The starting design is a 126-residue nanobody directed at a DUF1707 domain-containing protein, possibly just one domain of it, from Synechococcaceae cyanobacterium SM2_3_1. All structures and binding outcomes here are computed predictions, not measurements.

Target: MDIASVRAIVDRALADGKLTAAEHDEIEAAILADGVVTVEEMELLESIAEQVRQGQIELIGPDGRPV

Starting nanobody: QVQLVESGGGLVQAGDSLRLSCAASGRTDIIYGVAWFRQAPGKEREFVAAILRRTGITYYADSVRGRFTISKDNAKNTVNLRMNSLKSEDTAIYYCAAAVFLILPSIPKPEGYDYWGQGTQVTVSS

Predicted complex (target, then binder):
């Protein structure tokens, strides 16, 4: 996974409290880039997943509206 | 907003094939991934397979890899599980589940999924 790309998306989502469908796709694409997930990368993914679950990051659907 | 209905379960013999279908309705545009889970009597709900909506990437539990195939329909409202070379150990209620947010650590975990179907029984006799 390209950790720099994922970290940039995470930082953006934390700054505005929103994660879009396109950003979700970019995270997945970064994971697929080499198929290897480091401990640091897994911790980053778990952190953003927890923040979504807790409501700290709002999911934005493909139509631009909250999920 | 999302309703899931499983179909295709039944009683089959070991070695047979079976295809399960999961039909989604409601606000299906928010679905990011769809998975099948199964639960045998006295056991916890077990991950079987998942497919991500936008990329088509699939994940499989080791116990079914090479025997089961998850796929999505061109209409994008139906996800199928083709089960080949069935064994008595595959006997379970099979559940379709959908997630609006799904990333790698959550894929095999029931807690990663927001909507669930009612389940369809698959019984494999020897």
């Amino acid at each position: 996974m390209d950790i720099a790309s994922v970290r940039a998306i995470v930082d953006r989502a934390l700054a505005d409290g929103k994660l879009t469908a396109a950003e979700h796709d970019e995270i997945e694409a970064a994971i697929l880039a080499d198929g290897v997930v480091t401990v640091e990368e897994m911790e980053l993914l778990e952190s953003i997943a927890e923040q979504v679950r807790q409501g700290q990051i709002e999911l934005i659907g493909p139509d631009g509206r909250p999920v | 907003q999302v309703q899931l209905v499983e179909s295709g379960g039944g009683l089959v013999q070991a070695g047979d094939s079976l295809r399960l279908s999961c039909a989604a309705s409601g606000r299906t545009d928010i679905i990011y991934g769809v998975a099948w889970f199964r639960q045998a009597p006295g056991k916890e709900r077990e991950f079987v397979a998942a497919i991500l909506r936008r990329t088509g990437i699939t994940y499989y539990a080791d116990s079914v890899r090479g025997r089961f195939t998850i796929s999505k329909d061109n209409a994008k409202n139906t996800v199928n599980l083709r089960m080949n070379s069935l064994k008595s150990e595959d006997t379970a209620i099979y559940y379709c589940a959908a997630a609006v947010f799904l990333i790698l650590p959550s894929i095999p975990k029931p807690e990663g999924y927001d909507y669930w179907g009612q389940g369809t029984q698959v019984t494999v006799s020897s």

Numbering is sequential along each chain, not by an antibody scheme. The nanobody's CDR1 and CDR2 meet a target helix bearing His24, Asp25 and Glu28, and CDR1 also reaches the target loop from Asp63 to Val67. CDR3 lies against a largely hydrophobic surface including target Met42, Leu45 and Ala49. Each candidate adds substitutions to the best design so far, called the reference.

## Candidate 1

Problem: The binder's Leu52, in CDR2, rests against target Glu28. Relative to the reference, would L52R be expected to raise or lower binding?

Solution: Neither; it would likely leave binding unchanged. Arg52 adds a salt bridge to Glu28, but the cost of shedding water from both charges may cancel the benefit.

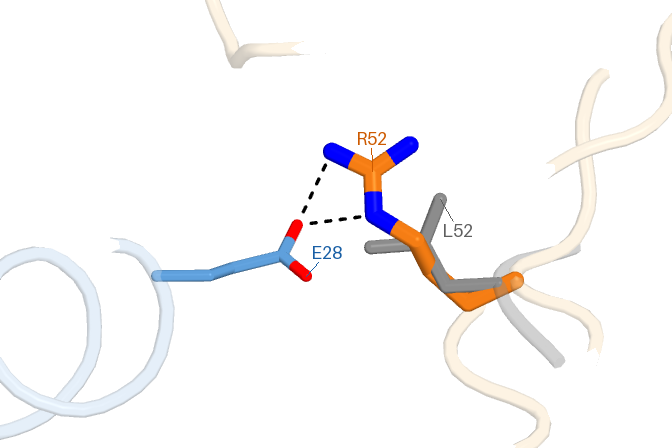
L52R beside target Glu28, with the old side chain gray, the new one orange and target residues blue. The close-ups each come from a single predicted structure, whose polar contacts are dashed; only those that persist from model to model count as bonds in the text.

## Candidate 2

Problem: The binder's Tyr32, in CDR1, touches target His24 and hydrogen-bonds to Glu28. If we make Y32H, do we lose affinity?

Solution: No, predicted affinity is kept. His32 lets go of Glu28 but hydrogen-bonds to His24, apparently an even trade.

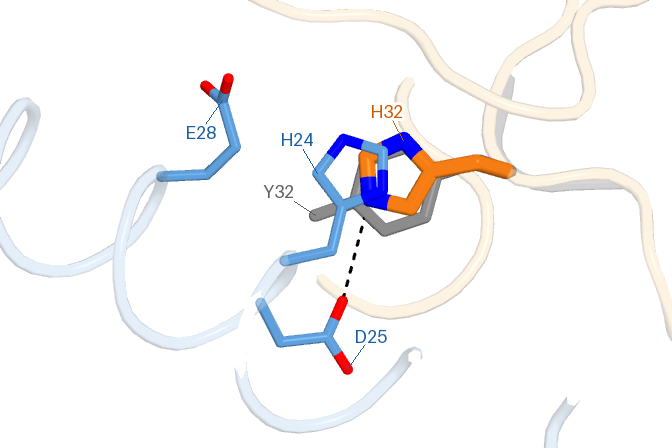
Y32H with target His24, Asp25 and Glu28.

## Candidate 3

Problem: The binder's Tyr32 contacts target His24 and Glu28, while its Leu102, in CDR3, makes a backbone hydrogen bond to His24. Is Y32R with L102F likely to strengthen binding?

Solution: Yes, likely, and this becomes the reference. Arg32 forms salt bridges with target Asp25 and Glu28 and hydrogen-bonds to His24 and the Ala21 backbone. Phe102 keeps the backbone bond. A positive charge plausibly suits this acidic helix, though this candidate cannot divide the credit.

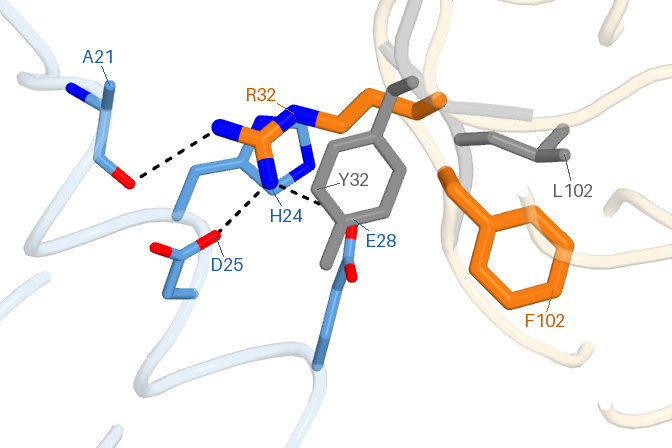
Y32R and L102F with target Ala21, His24, Asp25 and Glu28.

## Candidate 4

Problem: The binder's Val100, in CDR3, sits against target Val67. Does predicted binding survive V100F intact?

Solution: No, it weakens. Phe100 still touches Val67, so the contacts do not explain the loss; the ring may be too bulky here.

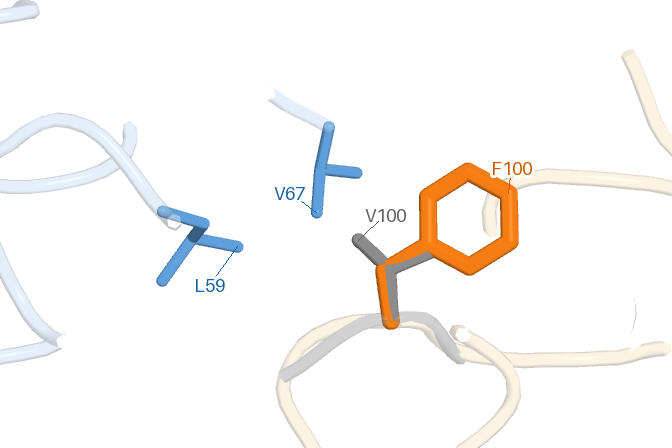
V100F with target Leu59 and Val67.

## Candidate 5

Problem: The binder's Tyr59, in CDR2, only grazes target Leu32. Would Y59N be expected to raise or lower binding?

Solution: Neither; binding would likely stay about the same. Asn59 makes no consistent contact, suggesting that the original one contributes little.

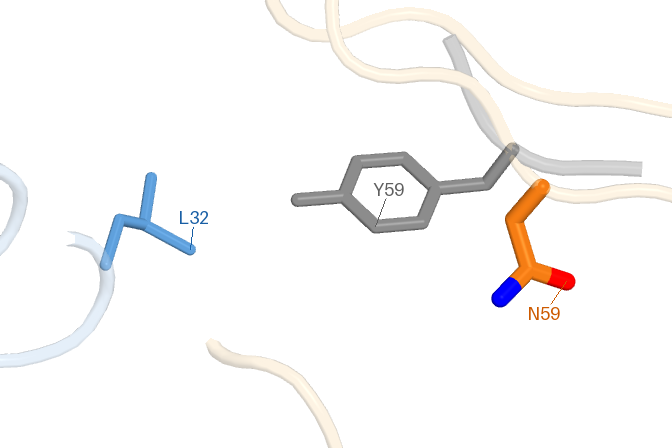
Y59N near target Leu32.

## Candidate 6

Problem: The binder's Ile30, in CDR1, touches target Val67, and its Lys109, in CDR3, forms a salt bridge with target Glu46. If we make I30S and K109T, do we lose affinity?

Solution: Yes, predicted affinity falls. Ser30 still meets Val67 but offers less nonpolar surface, Thr109 loses the salt bridge, and binder Pro105 leaves target Leu45. Either substitution could be responsible.

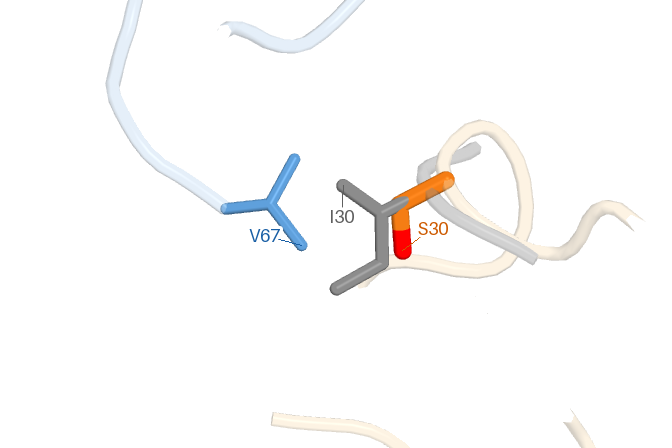
I30S beside target Val67.

## Candidate 7

Problem: The binder's Asp29, in CDR1, lies near the similarly charged target Asp63. Is D29E likely to strengthen binding?

Solution: No, it is probably neutral. The longer Glu29 reaches target Pro62, but its negative charge remains close to Asp63.

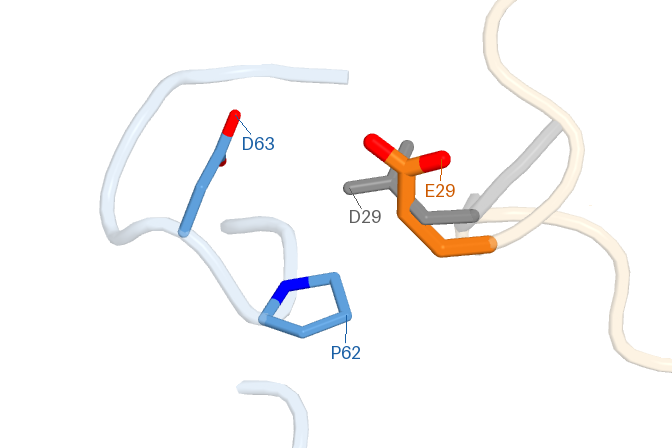
D29E with target Pro62 and Asp63.

## Candidate 8

Problem: The binder's Arg32 bonds with target Ala21, His24, Asp25 and Glu28. Does predicted binding survive R32Q intact?

Solution: No, it weakens. Gln32 merely rests against His24, without the salt bridges or hydrogen bonds. Since Phe102 is still present, this suggests that arginine's polar network matters in its own right.

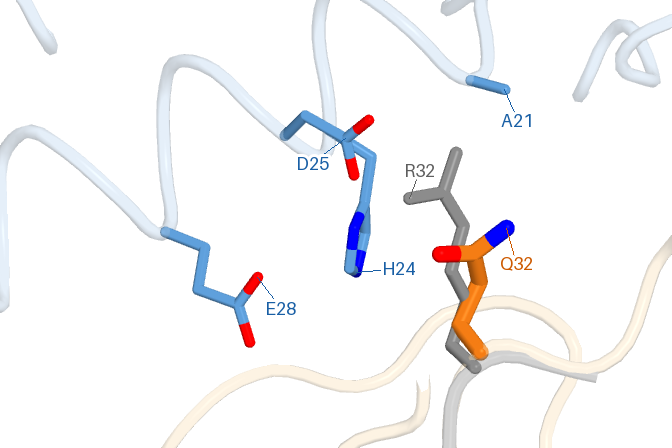
R32Q with target Ala21, His24, Asp25 and Glu28.

## Candidate 9

Problem: The binder's Asp29 still faces the negative charge of target Asp63. Would D29Q be expected to raise or lower binding?

Solution: Neither, most likely. Gln29 removes the like-charge pairing and touches target Pro62. As glutamate fares similarly, the repulsion seems to cost little.

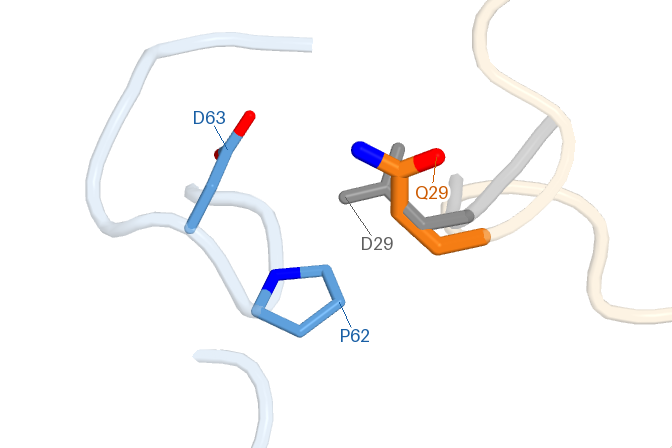
D29Q with target Pro62 and Asp63.

## Candidate 10

Problem: The binder's Arg27, in CDR1, forms a salt bridge with target Asp63 and hydrogen-bonds to the backbone of Arg65 and Pro66, despite Arg65's like charge. Its Pro105, in CDR3, nestles against target Met42, Leu45 and Glu46. If we make R27F and P105R, do we lose affinity?

Solution: Yes, predicted affinity falls sharply, and the nanobody cannot be reliably placed on the target. Phenylalanine cannot supply arginine's polar bonds, and Arg105 would bring bulk and charge to a largely nonpolar patch. Either or both may be to blame.

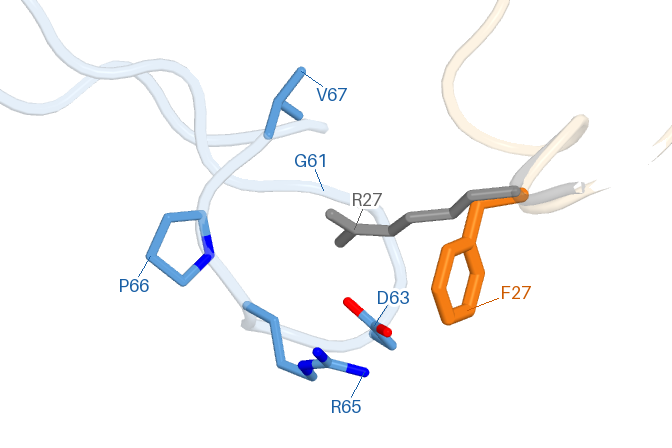
R27F, laid onto the earlier design's pose, with target Gly61, Asp63, Arg65, Pro66 and Val67.

## Candidate 11

Problem: The binder's Arg27 holds target Asp63 and the nearby loop backbone. Is R27H likely to strengthen binding?

Solution: No, it probably weakens it. His27 makes no lasting contact with the target, presumably because it lacks arginine's reach and dependable positive charge.

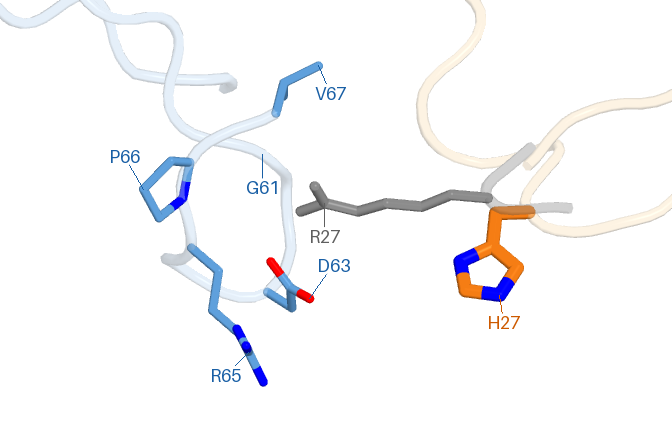
R27H with target Gly61, Asp63, Arg65, Pro66 and Val67.

## Candidate 12

Problem: In the reference, the binder's Arg54, in CDR2, lies against target Asp25, and its Pro105 meets target Met42, Leu45 and Glu46. Does predicted binding survive R54K with P105T intact?

Solution: Yes, essentially intact. Lys54 forms a salt bridge with Asp25, while Thr105 retains only Met42 and binder Ile103 loses target Leu45. A gain may offset a loss, or both substitutions may matter little.

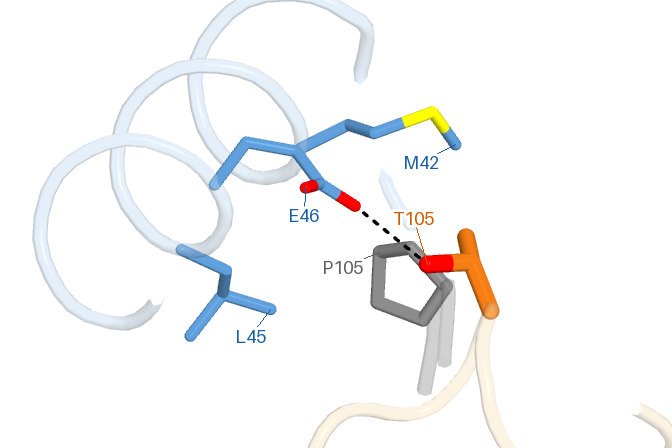
P105T with target Met42, Leu45 and Glu46.

## Candidate 13

Problem: The binder's Ile30 leans on target Val67. Would I30W be expected to raise or lower binding?

Solution: Lower it, most likely, and by a lot. No dependable binding arrangement emerges, so new contacts cannot be read. Tryptophan may be too large for the space beside the target loop.

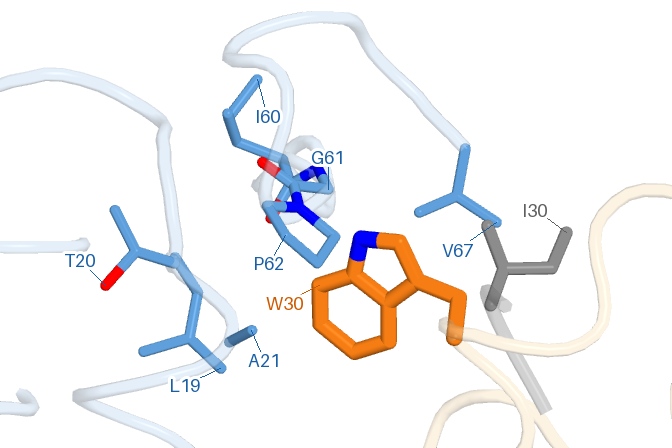
I30W with target Leu19, Thr20, Ala21, Ile60, Gly61, Pro62 and Val67.

## Candidate 14

Problem: The binder's Ile107, in CDR3, has no consistent contact with the target. If we make I107L, do we lose affinity?

Solution: No, we are predicted to gain it, and this becomes the reference. Leu107 only brushes target Glu46, but binder Phe102 now meets target Glu28 and Ile31, while binder Phe101 leaves target Leu19. The benefit may be indirect, with leucine's different branching letting CDR3 settle better.

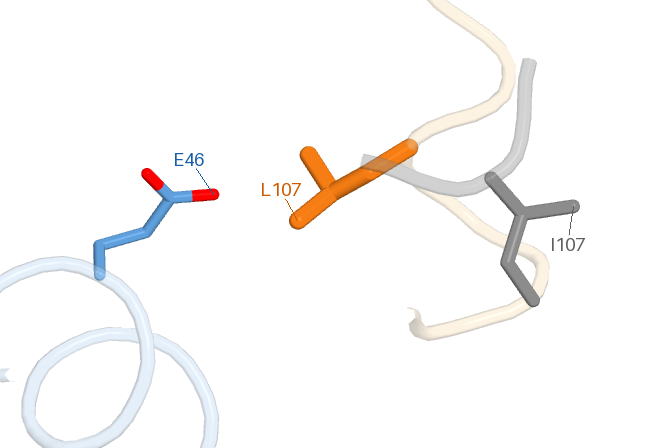
I107L near target Glu46, with the old binder laid onto the new pose.

## Candidate 15

Problem: The binder's Arg32 contacts target Ala21 and His24 and pairs with Asp25 and Glu28. Its Thr55, in CDR2, lightly touches target Glu28 and Leu32. Is R32Y with T55S likely to strengthen binding?

Solution: No, it probably weakens it greatly. Tyr32 keeps Ala21 and His24 but forfeits the salt bridges, and binder Phe102 loses target Ile31. Ser55 makes the same faint contacts as threonine. Given the glutamine result, the lost charge is the likelier cause, although T55S may contribute.

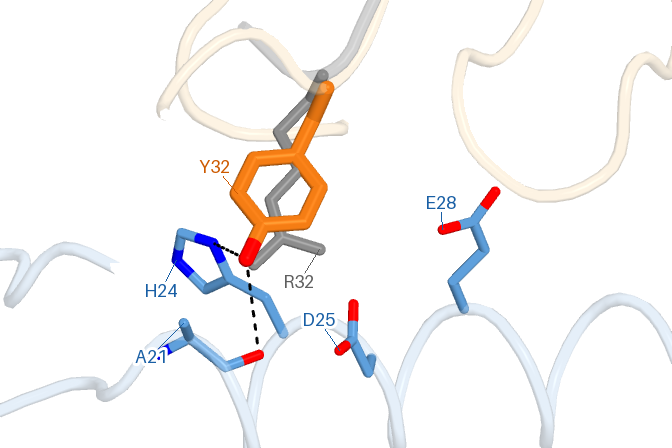
R32Y with target Ala21, His24, Asp25 and Glu28.

## Candidate 16

Problem: The binder's Ile103, in CDR3, initially touches target Leu45 and Ala49 but holds no stable contact in the current reference. Does predicted binding survive I103N intact?

Solution: Yes, and it improves, making this the reference. Asn103 rests against Leu45 with no new hydrogen bond to the target, so the contacts explain little. Asparagine may favor a better-fitting loop shape.

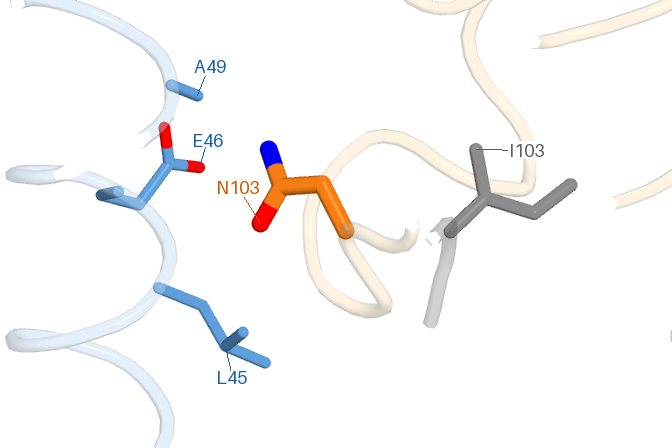
I103N with target Leu45, Glu46 and Ala49.

## Candidate 17

Problem: The binder's Arg32 bonds with target Ala21, His24, Asp25 and Glu28. Would R32H be expected to raise or lower binding?

Solution: Lower it, most likely. His32 touches His24 and Glu28 without salt bridges or hydrogen bonds. Histidine matches tyrosine in the starting design, but neither seems able to replace arginine's charge pairing.

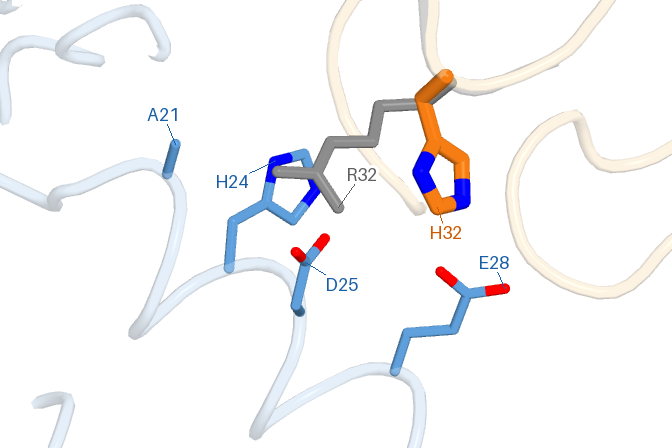
R32H with target Ala21, His24, Asp25 and Glu28.

## The resulting design

The best design is candidate 16, carrying Y32R, L102F, I103N and I107L. It is predicted to bind far better than the start, with moderate confidence in the modelled interface.

Final nanobody: QVQLVESGGGLVQAGDSLRLSCAASGRTDIIRGVAWFRQAPGKEREFVAAILRRTGITYYADSVRGRFTISKDNAKNTVNLRMNSLKSEDTAIYYCAAAVFFNLPSLPKPEGYDYWGQGTQVTVSS

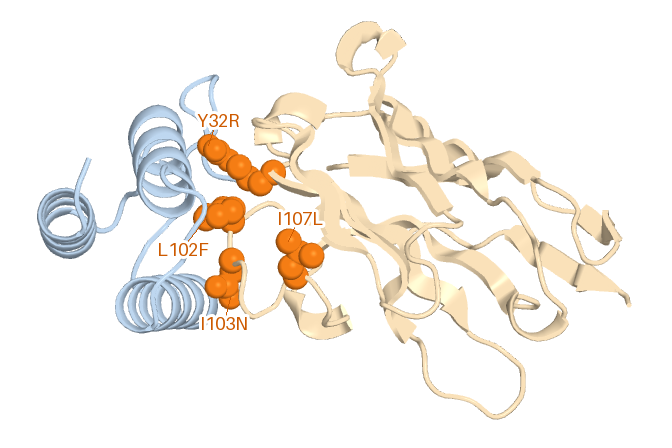
The final complex, with the target pale blue, the binder pale orange and side chains that differ from the start as orange spheres.

## What this target wants

The predictions favor arginine at two binder positions: 32, facing target Asp25 and Glu28, and 27, facing target Asp63 and the loop backbone. Every candidate that gives up either one fares worse. Further charge adjustments at binder positions 29 and 52 bring no clear benefit.

Beside target Val67, the predictions favor keeping the binder's compact, nonpolar Ile30 and Val100 and avoiding large rings. The binder's Phe101, Phe102, Leu104 and Pro105 cover the hydrophobic surface that includes target Ile31, Val37, Met42, Leu45 and Ala49, with asparagine preferred at binder position 103 and leucine at 107, perhaps for loop shape. Arginine at binder position 105 and the loss of binder Lys109 deserve caution, though each appears only alongside another substitution.